The target is an invasion associated locus B family protein from Rhodobacterales. Its binding site spans several strands and their adjoining loops, with a mix of aromatic, aliphatic and charged side chains.

Target sequence: MRAIFLLALTSLPLQAGAADYWEYKDWRVWSEQIDTGEDLRRTCAASTGGDGDPVLRLEVSDGDAGPPDFYPYPVISETAPRHYTTQMQDGQVIQFRVDTGTIFSGAAFVTLTNEGLAHAEAAINLPNNRPILKAMKKGSSMVIEAGGRTIFRASLAGFTAAYGKMMDVCGFSLSLD

Starting minibinder, 66 residues: MDLQEIFFKIMKALVDLLQKMSDEEVEEFMREMREVRDALRGSPFGEYMQILYNPLDRYRRPRMRR

Computed backbone of the complex, before any changes:
């Protein structure tokens, strides 16, 4: 019994380094450190979707600009299975429509993963990310459209809490005022 | 040509360029971009550099996070 107890105690420190994950209803938050070759940078993200759907994600890294100089913004991304293409195409206008009526847009670009799979991303057009964040805090859902076709219906249930946790973990202001 | 179209063309060209570079060359390029961004911090150009930097950083990181 005592030897088993001591082994369990020695395993606890290894688990503490991996516990950088939170859930808020339909949103997930995670944190990881990335070695850039010269320093360690902590990256924090809030996301929803995946599991066969595109991923809607926001991201911040320590050392980057933050509020009020820069606000994180949502990115929609997808990776197609081998031999398939993404729903978003190079240069395509992608619309982000919050159920409150606010619409934002951006252009998609497509690249290849290291495994040769098609990967597409789109973010809102150039700066002033604060209005979309405010809309996402107020809204219940966001519909993402490529060429008028819905590619993902995102729930915003839990977004406000997830955004707050993401910003807090990486040391950024929570204010949108 | 509008600003959105110009941004897309710049981003696509940079992603295509990074795809031809070694991992060491990519990390050096990314380091230099961070230095330019930091030199422009607090101006509208710094904000544009961050928006350009972020997709490139995301592009190179999936190899390391999986």

All structures and effects on binding here are computed rather than measured, and they may be mistaken. Each mutant is compared with the baseline, the best design up to that point.

## Mutant 1: I51Q

Binder Ile51, in helix 3, has no assignable contacts because the starting design cannot be placed reliably on the target. What does a polar glutamine do here?

Prediction: A large predicted gain, and I51Q enters the baseline. Gln51 rests against target Phe70, Tyr73 and Leu126 and hydrogen-bonds to Asn129 and the Ile124 backbone. Its shape may suit this partly aromatic patch, though the contacts alone do not show which feature matters.

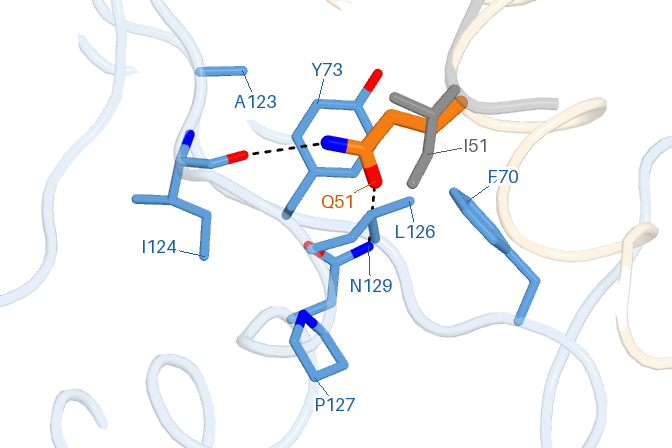
I51Q near target Phe70, Tyr73, Leu126 and Asn129, with the old side chain gray, the new one orange and target residues blue. The close-ups each come from a single predicted structure, whose polar contacts are dashed; the text counts only contacts that most of the models share.

## Mutant 2: R41A

From a binder loop, Arg41 hydrogen-bonds to the backbone of target Gly63 and lies against Ala65. What follows from trimming it to alanine?

Prediction: A large predicted loss, so arginine stays. No dependable binding arrangement remains, perhaps because alanine's methyl group cannot supply that hydrogen bond.

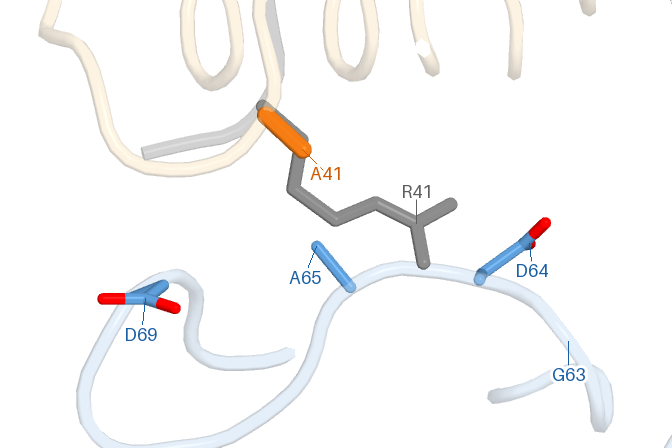
R41A beside target Gly63 and Ala65.

## Mutant 3: Q50H

Binder Gln50, in helix 3, contacts target Asp64, Ala65 and Phe70 and hydrogen-bonds to the Ala65 backbone. How does histidine compare?

Prediction: It is predicted to be very harmful and is dropped. The binder's placement becomes uncertain. A rigid ring probably cannot reproduce the fit of glutamine's flexible amide.

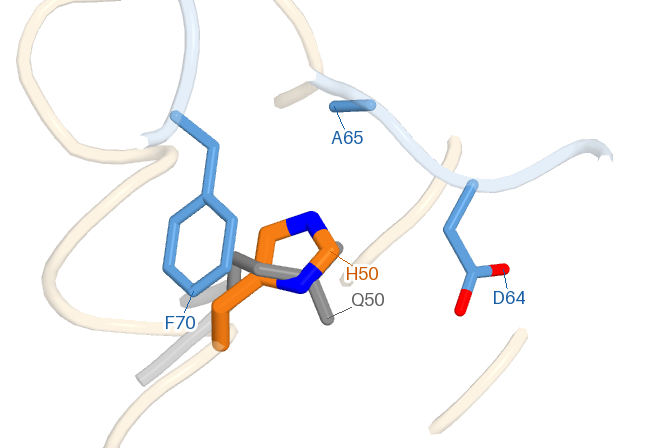
Q50H with target Asp64, Ala65 and Phe70.

## Mutant 4: P55A

Binder Pro55, in helix 3, only grazes target Tyr73 and Glu121. What is the effect of alanine, usually a better helix former?

Prediction: Essentially no predicted change, and proline remains. Ala55 just brushes target Tyr73. Elsewhere, two hydrogen bonds form while others and a salt bridge disappear, so the shifts may cancel.

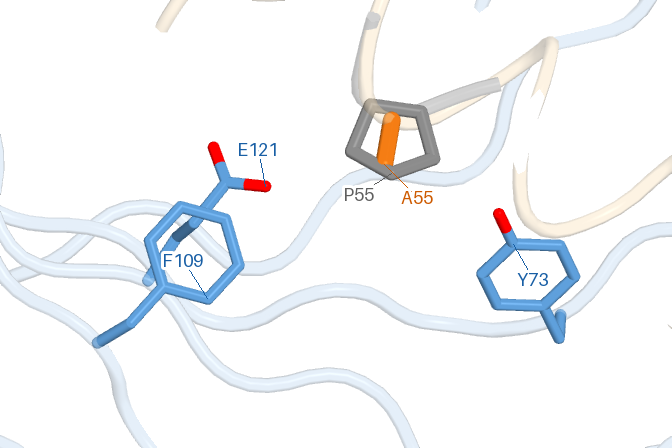
P55A near target Tyr73, Phe109 and Glu121.

## Mutant 5: R41F

What happens when binder Arg41, which meets target Gly63 and Ala65, becomes a bulky phenylalanine?

Prediction: The predicted loss is large, and the mutation is discarded. The binder has no convincing position, suggesting that bulk cannot replace arginine's backbone hydrogen bond or its charge near an acidic loop.

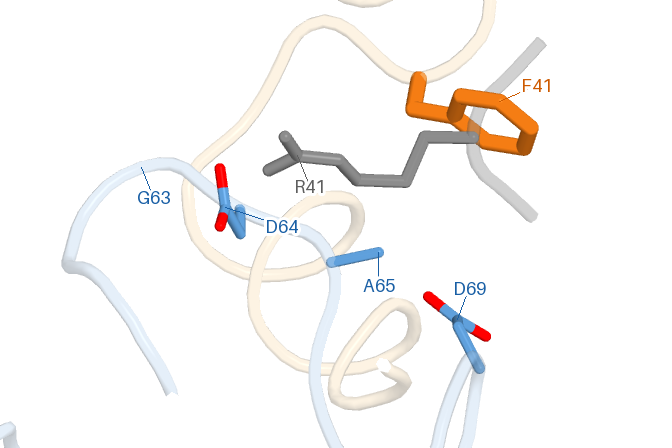
R41F laid onto the earlier design's pose, near target Gly63, Asp64 and Ala65.

## Mutant 6: N54S

Binder Asn54, in helix 3, hydrogen-bonds to target Tyr73. How does the smaller serine fare?

Prediction: Serine is predicted to be very harmful and is not kept. It makes only glancing contact with target Tyr73, probably being too short to hold the bond.

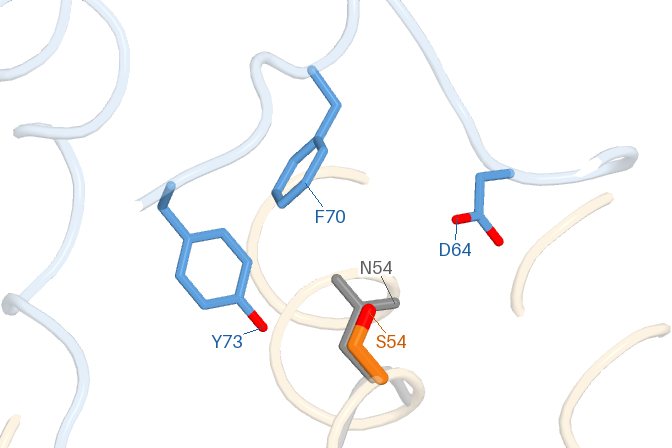
N54S beside target Phe70 and Tyr73.

## Mutant 7: N54D

Aspartate resembles asparagine in shape but carries a negative charge. What if it replaces binder Asn54 opposite target Tyr73?

Prediction: A predicted loss, milder than with serine, so Asn54 stays. Asp54 still hydrogen-bonds to target Tyr73, but binder Arg37 loses its bond to target Gly63, and binder Gln50 its contact with target Asp64. The added charge may disturb that acidic loop.

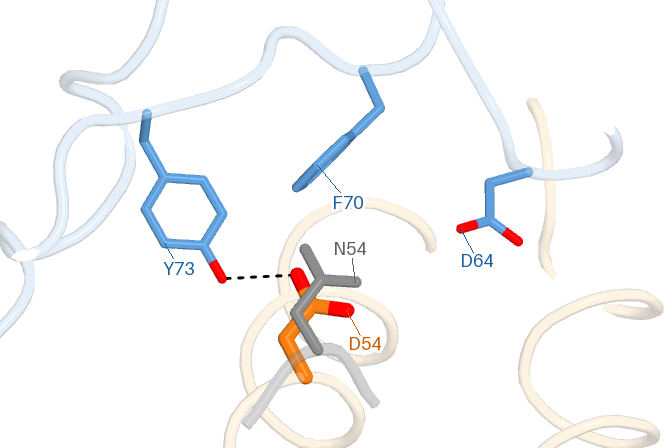
N54D with target Asp64, Phe70 and Tyr73.

## Mutant 8: M64L

Binder Met64, late in helix 3, has no consistent partner on the target. What does leucine change?

Prediction: It brings a large predicted gain, and M64L joins I51Q in the baseline. Leu64 settles against target Ile34 and Thr36, where its compact, branched side chain may anchor the helix end. Other contacts shift too, with binder Asn54 now also pressing on target Tyr73.

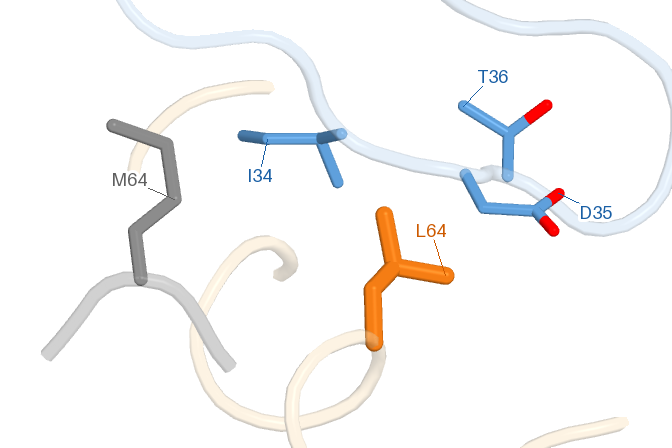
M64L near target Ile34 and Thr36, with the old binder laid onto the new pose.

## Mutant 9: R41Y

Binder Arg41 now touches target Asp69 as well as Ala65, and still bonds to the Gly63 backbone. How does tyrosine, with its hydroxyl, perform?

Prediction: Tyrosine is predicted to be very harmful and is rejected. No reliable complex emerges. Together with alanine and phenylalanine, this points to a need for a long, positively charged hydrogen-bond donor.

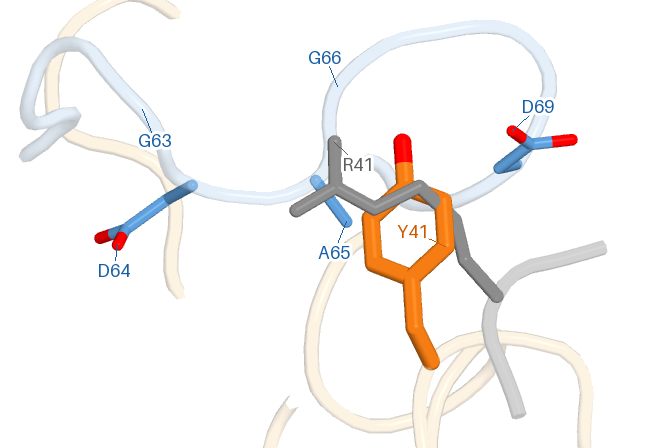
R41Y laid onto the earlier design's pose, near target Gly63, Ala65 and Asp69.

## Mutant 10: E47I

Binder Glu47, in helix 3, lies against the nonpolar target residues Phe70, Leu126 and Pro127. What comes of a hydrophobic isoleucine?

Prediction: A predicted loss, leaving the baseline unchanged. Ile47 keeps target Phe70 and Leu126 but not Pro127, and the salt bridge from binder Arg34 to target Glu38 disappears. The branched side chain may nudge the binder out of position.

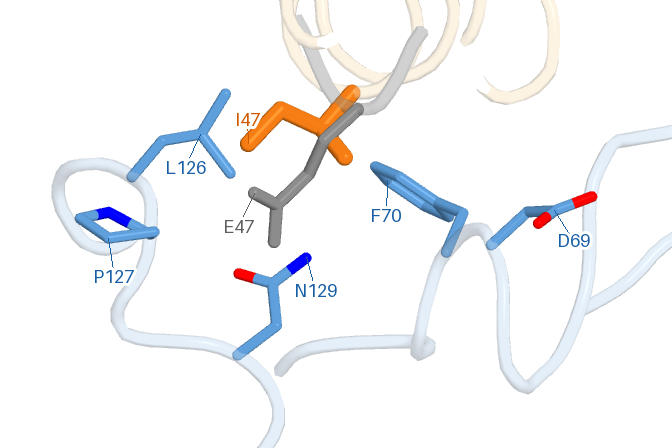
E47I beside target Phe70, Leu126 and Pro127.

## Mutant 11: M11R

In helix 1, binder Met11 leans on target Phe109. What does a charged arginine do there?

Prediction: It is predicted to be harmless but no improvement, so methionine stays. Arg11 only skims target Ala107 and Phe109, suggesting that close packing here contributes little.

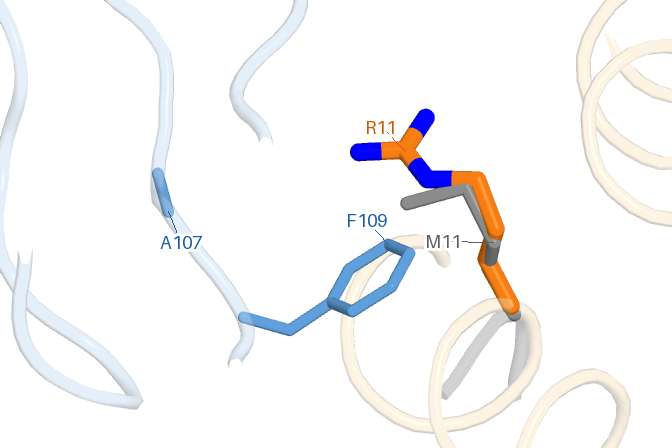
M11R with target Ala107 and Phe109.

## Mutant 12: R37E

Binder Arg37, in helix 2, bonds to the target's Gly63 backbone and forms a salt bridge with Asp64, but also sits near the target's own positive Arg41. What does reversing its charge do?

Prediction: The result is a large predicted loss, and Arg37 is retained. The mutant cannot be docked with confidence. Glutamate likely repels target Asp64, and it cannot donate the backbone hydrogen bond.

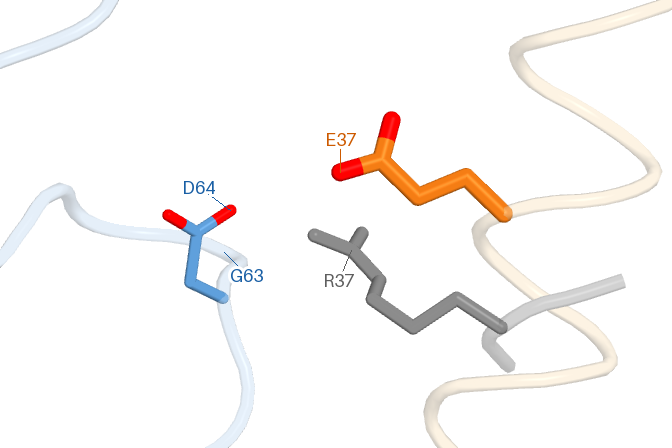
R37E laid onto the earlier design's pose, near target Gly63 and Asp64.

## Mutant 13: E47P

What if binder Glu47, lying against target Phe70, Leu126 and Pro127, becomes proline?

Prediction: Predicted binding is about level, and glutamate stays. Pro47 touches only target Phe70. It sheds more local contacts than isoleucine yet fares better, so those contacts do not explain the difference.

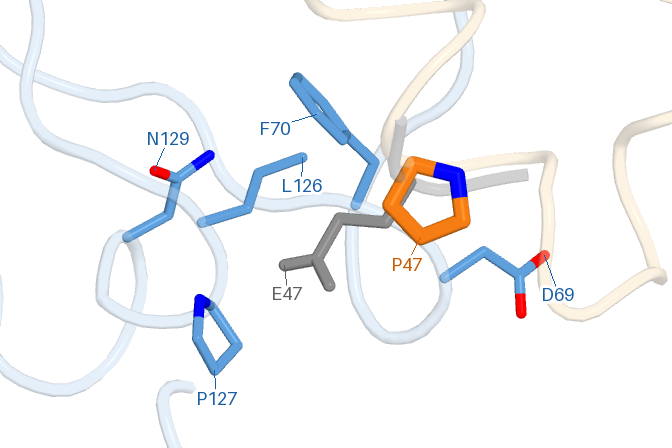
E47P near target Phe70, Leu126 and Pro127.

## Mutant 14: Q51V

Binder Gln51 contacts target Phe70, Tyr73 and Leu126 and hydrogen-bonds to Asn129 and the Ile124 backbone. How does nonpolar valine compare?

Prediction: The swap is predicted to be harmless, though it is not adopted. Val51 keeps the same packing partners without the hydrogen bonds, so those bonds appear dispensable in this baseline. Why the similar isoleucine does so poorly in the starting design, which also lacks Leu64, remains unclear.

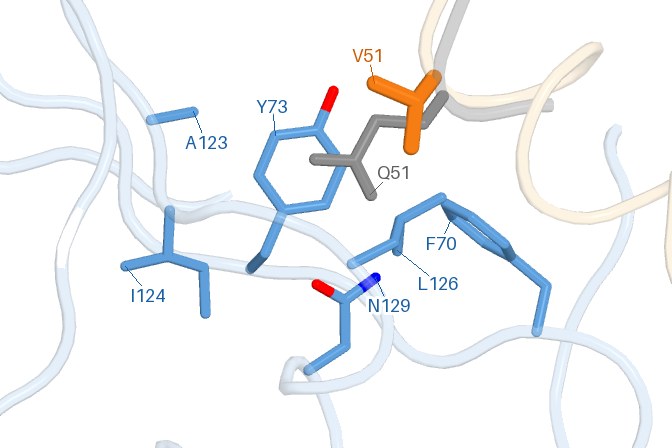
Q51V among target Phe70, Tyr73, Leu126 and Asn129.

## Mutant 15: Q50I

Binder Gln50 fits against target Asp64, Ala65 and Phe70, bonding to the Ala65 backbone. What is the effect of isoleucine?

Prediction: A large predicted loss rules it out. As with histidine, the binder finds no well-defined position, which suggests that this loop needs glutamine's reach and hydrogen-bond geometry.

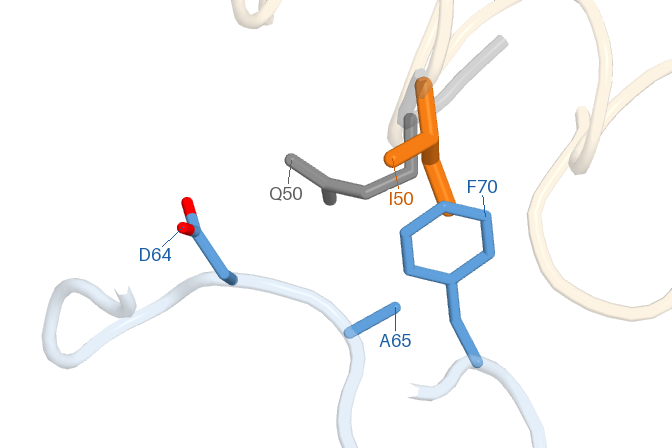
Q50I beside target Asp64, Ala65 and Phe70.

## Mutant 16: P62R

Binder Pro62, in helix 3, makes only faint contact with target Asn114. What happens with a long, positive arginine?

Prediction: Arginine is predicted to be helpful, and P62R is carried forward. Arg62 hydrogen-bonds to target Thr111 and His119, lies against His119 and forms a salt bridge with Glu121. Reaching these strand residues probably accounts for the gain, although contacts also shift elsewhere.

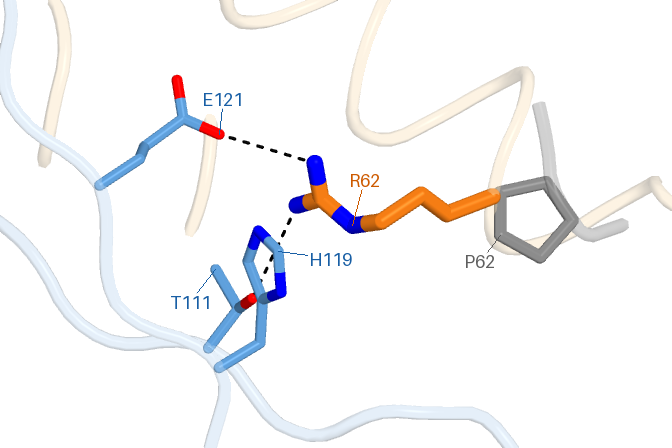
P62R near target Thr111, His119 and Glu121, with the old binder laid onto the new pose.

## What the predictions favor

The best design is I51Q+M64L+P62R, a large predicted gain over the start, with a confidently modelled interface.

Final sequence: MDLQEIFFKIMKALVDLLQKMSDEEVEEFMREMREVRDALRGSPFGEYMQQLYNPLDRYRRRRLRR

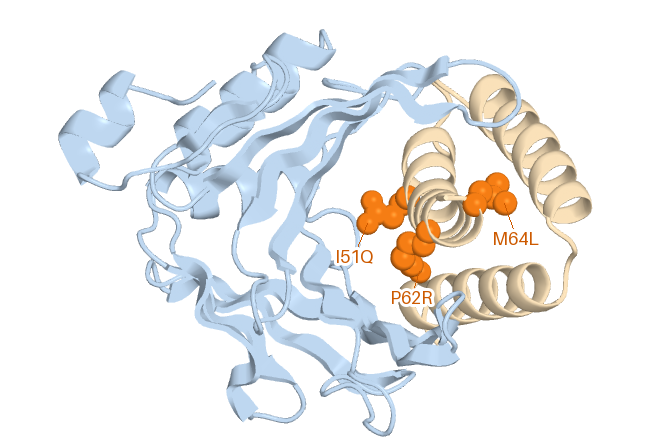
The final complex, with the target pale blue, the binder pale orange and the side chains of I51Q+M64L+P62R as orange spheres.

The predictions favor hydrogen-bond donors facing the target's Gly63–Ala65 loop: arginine at binder positions 37 and 41, and glutamine at 50. They prefer neutral Asn54 opposite target Tyr73, and either glutamine or valine at 51 against target Phe70, Tyr73 and Leu126. Farther along helix 3, they reward hydrophobic Leu64 on target Ile34 and Thr36, and positive Arg62 beside target His119 and Glu121.

Binder positions 11 and 55 tolerate the one substitution tried at each, while 47 accepts proline but not isoleucine. The changes to avoid, by these predictions, are negative charge at 37 or 54, alanine or aromatic rings at 41, histidine or isoleucine at 50, and a short serine at 54.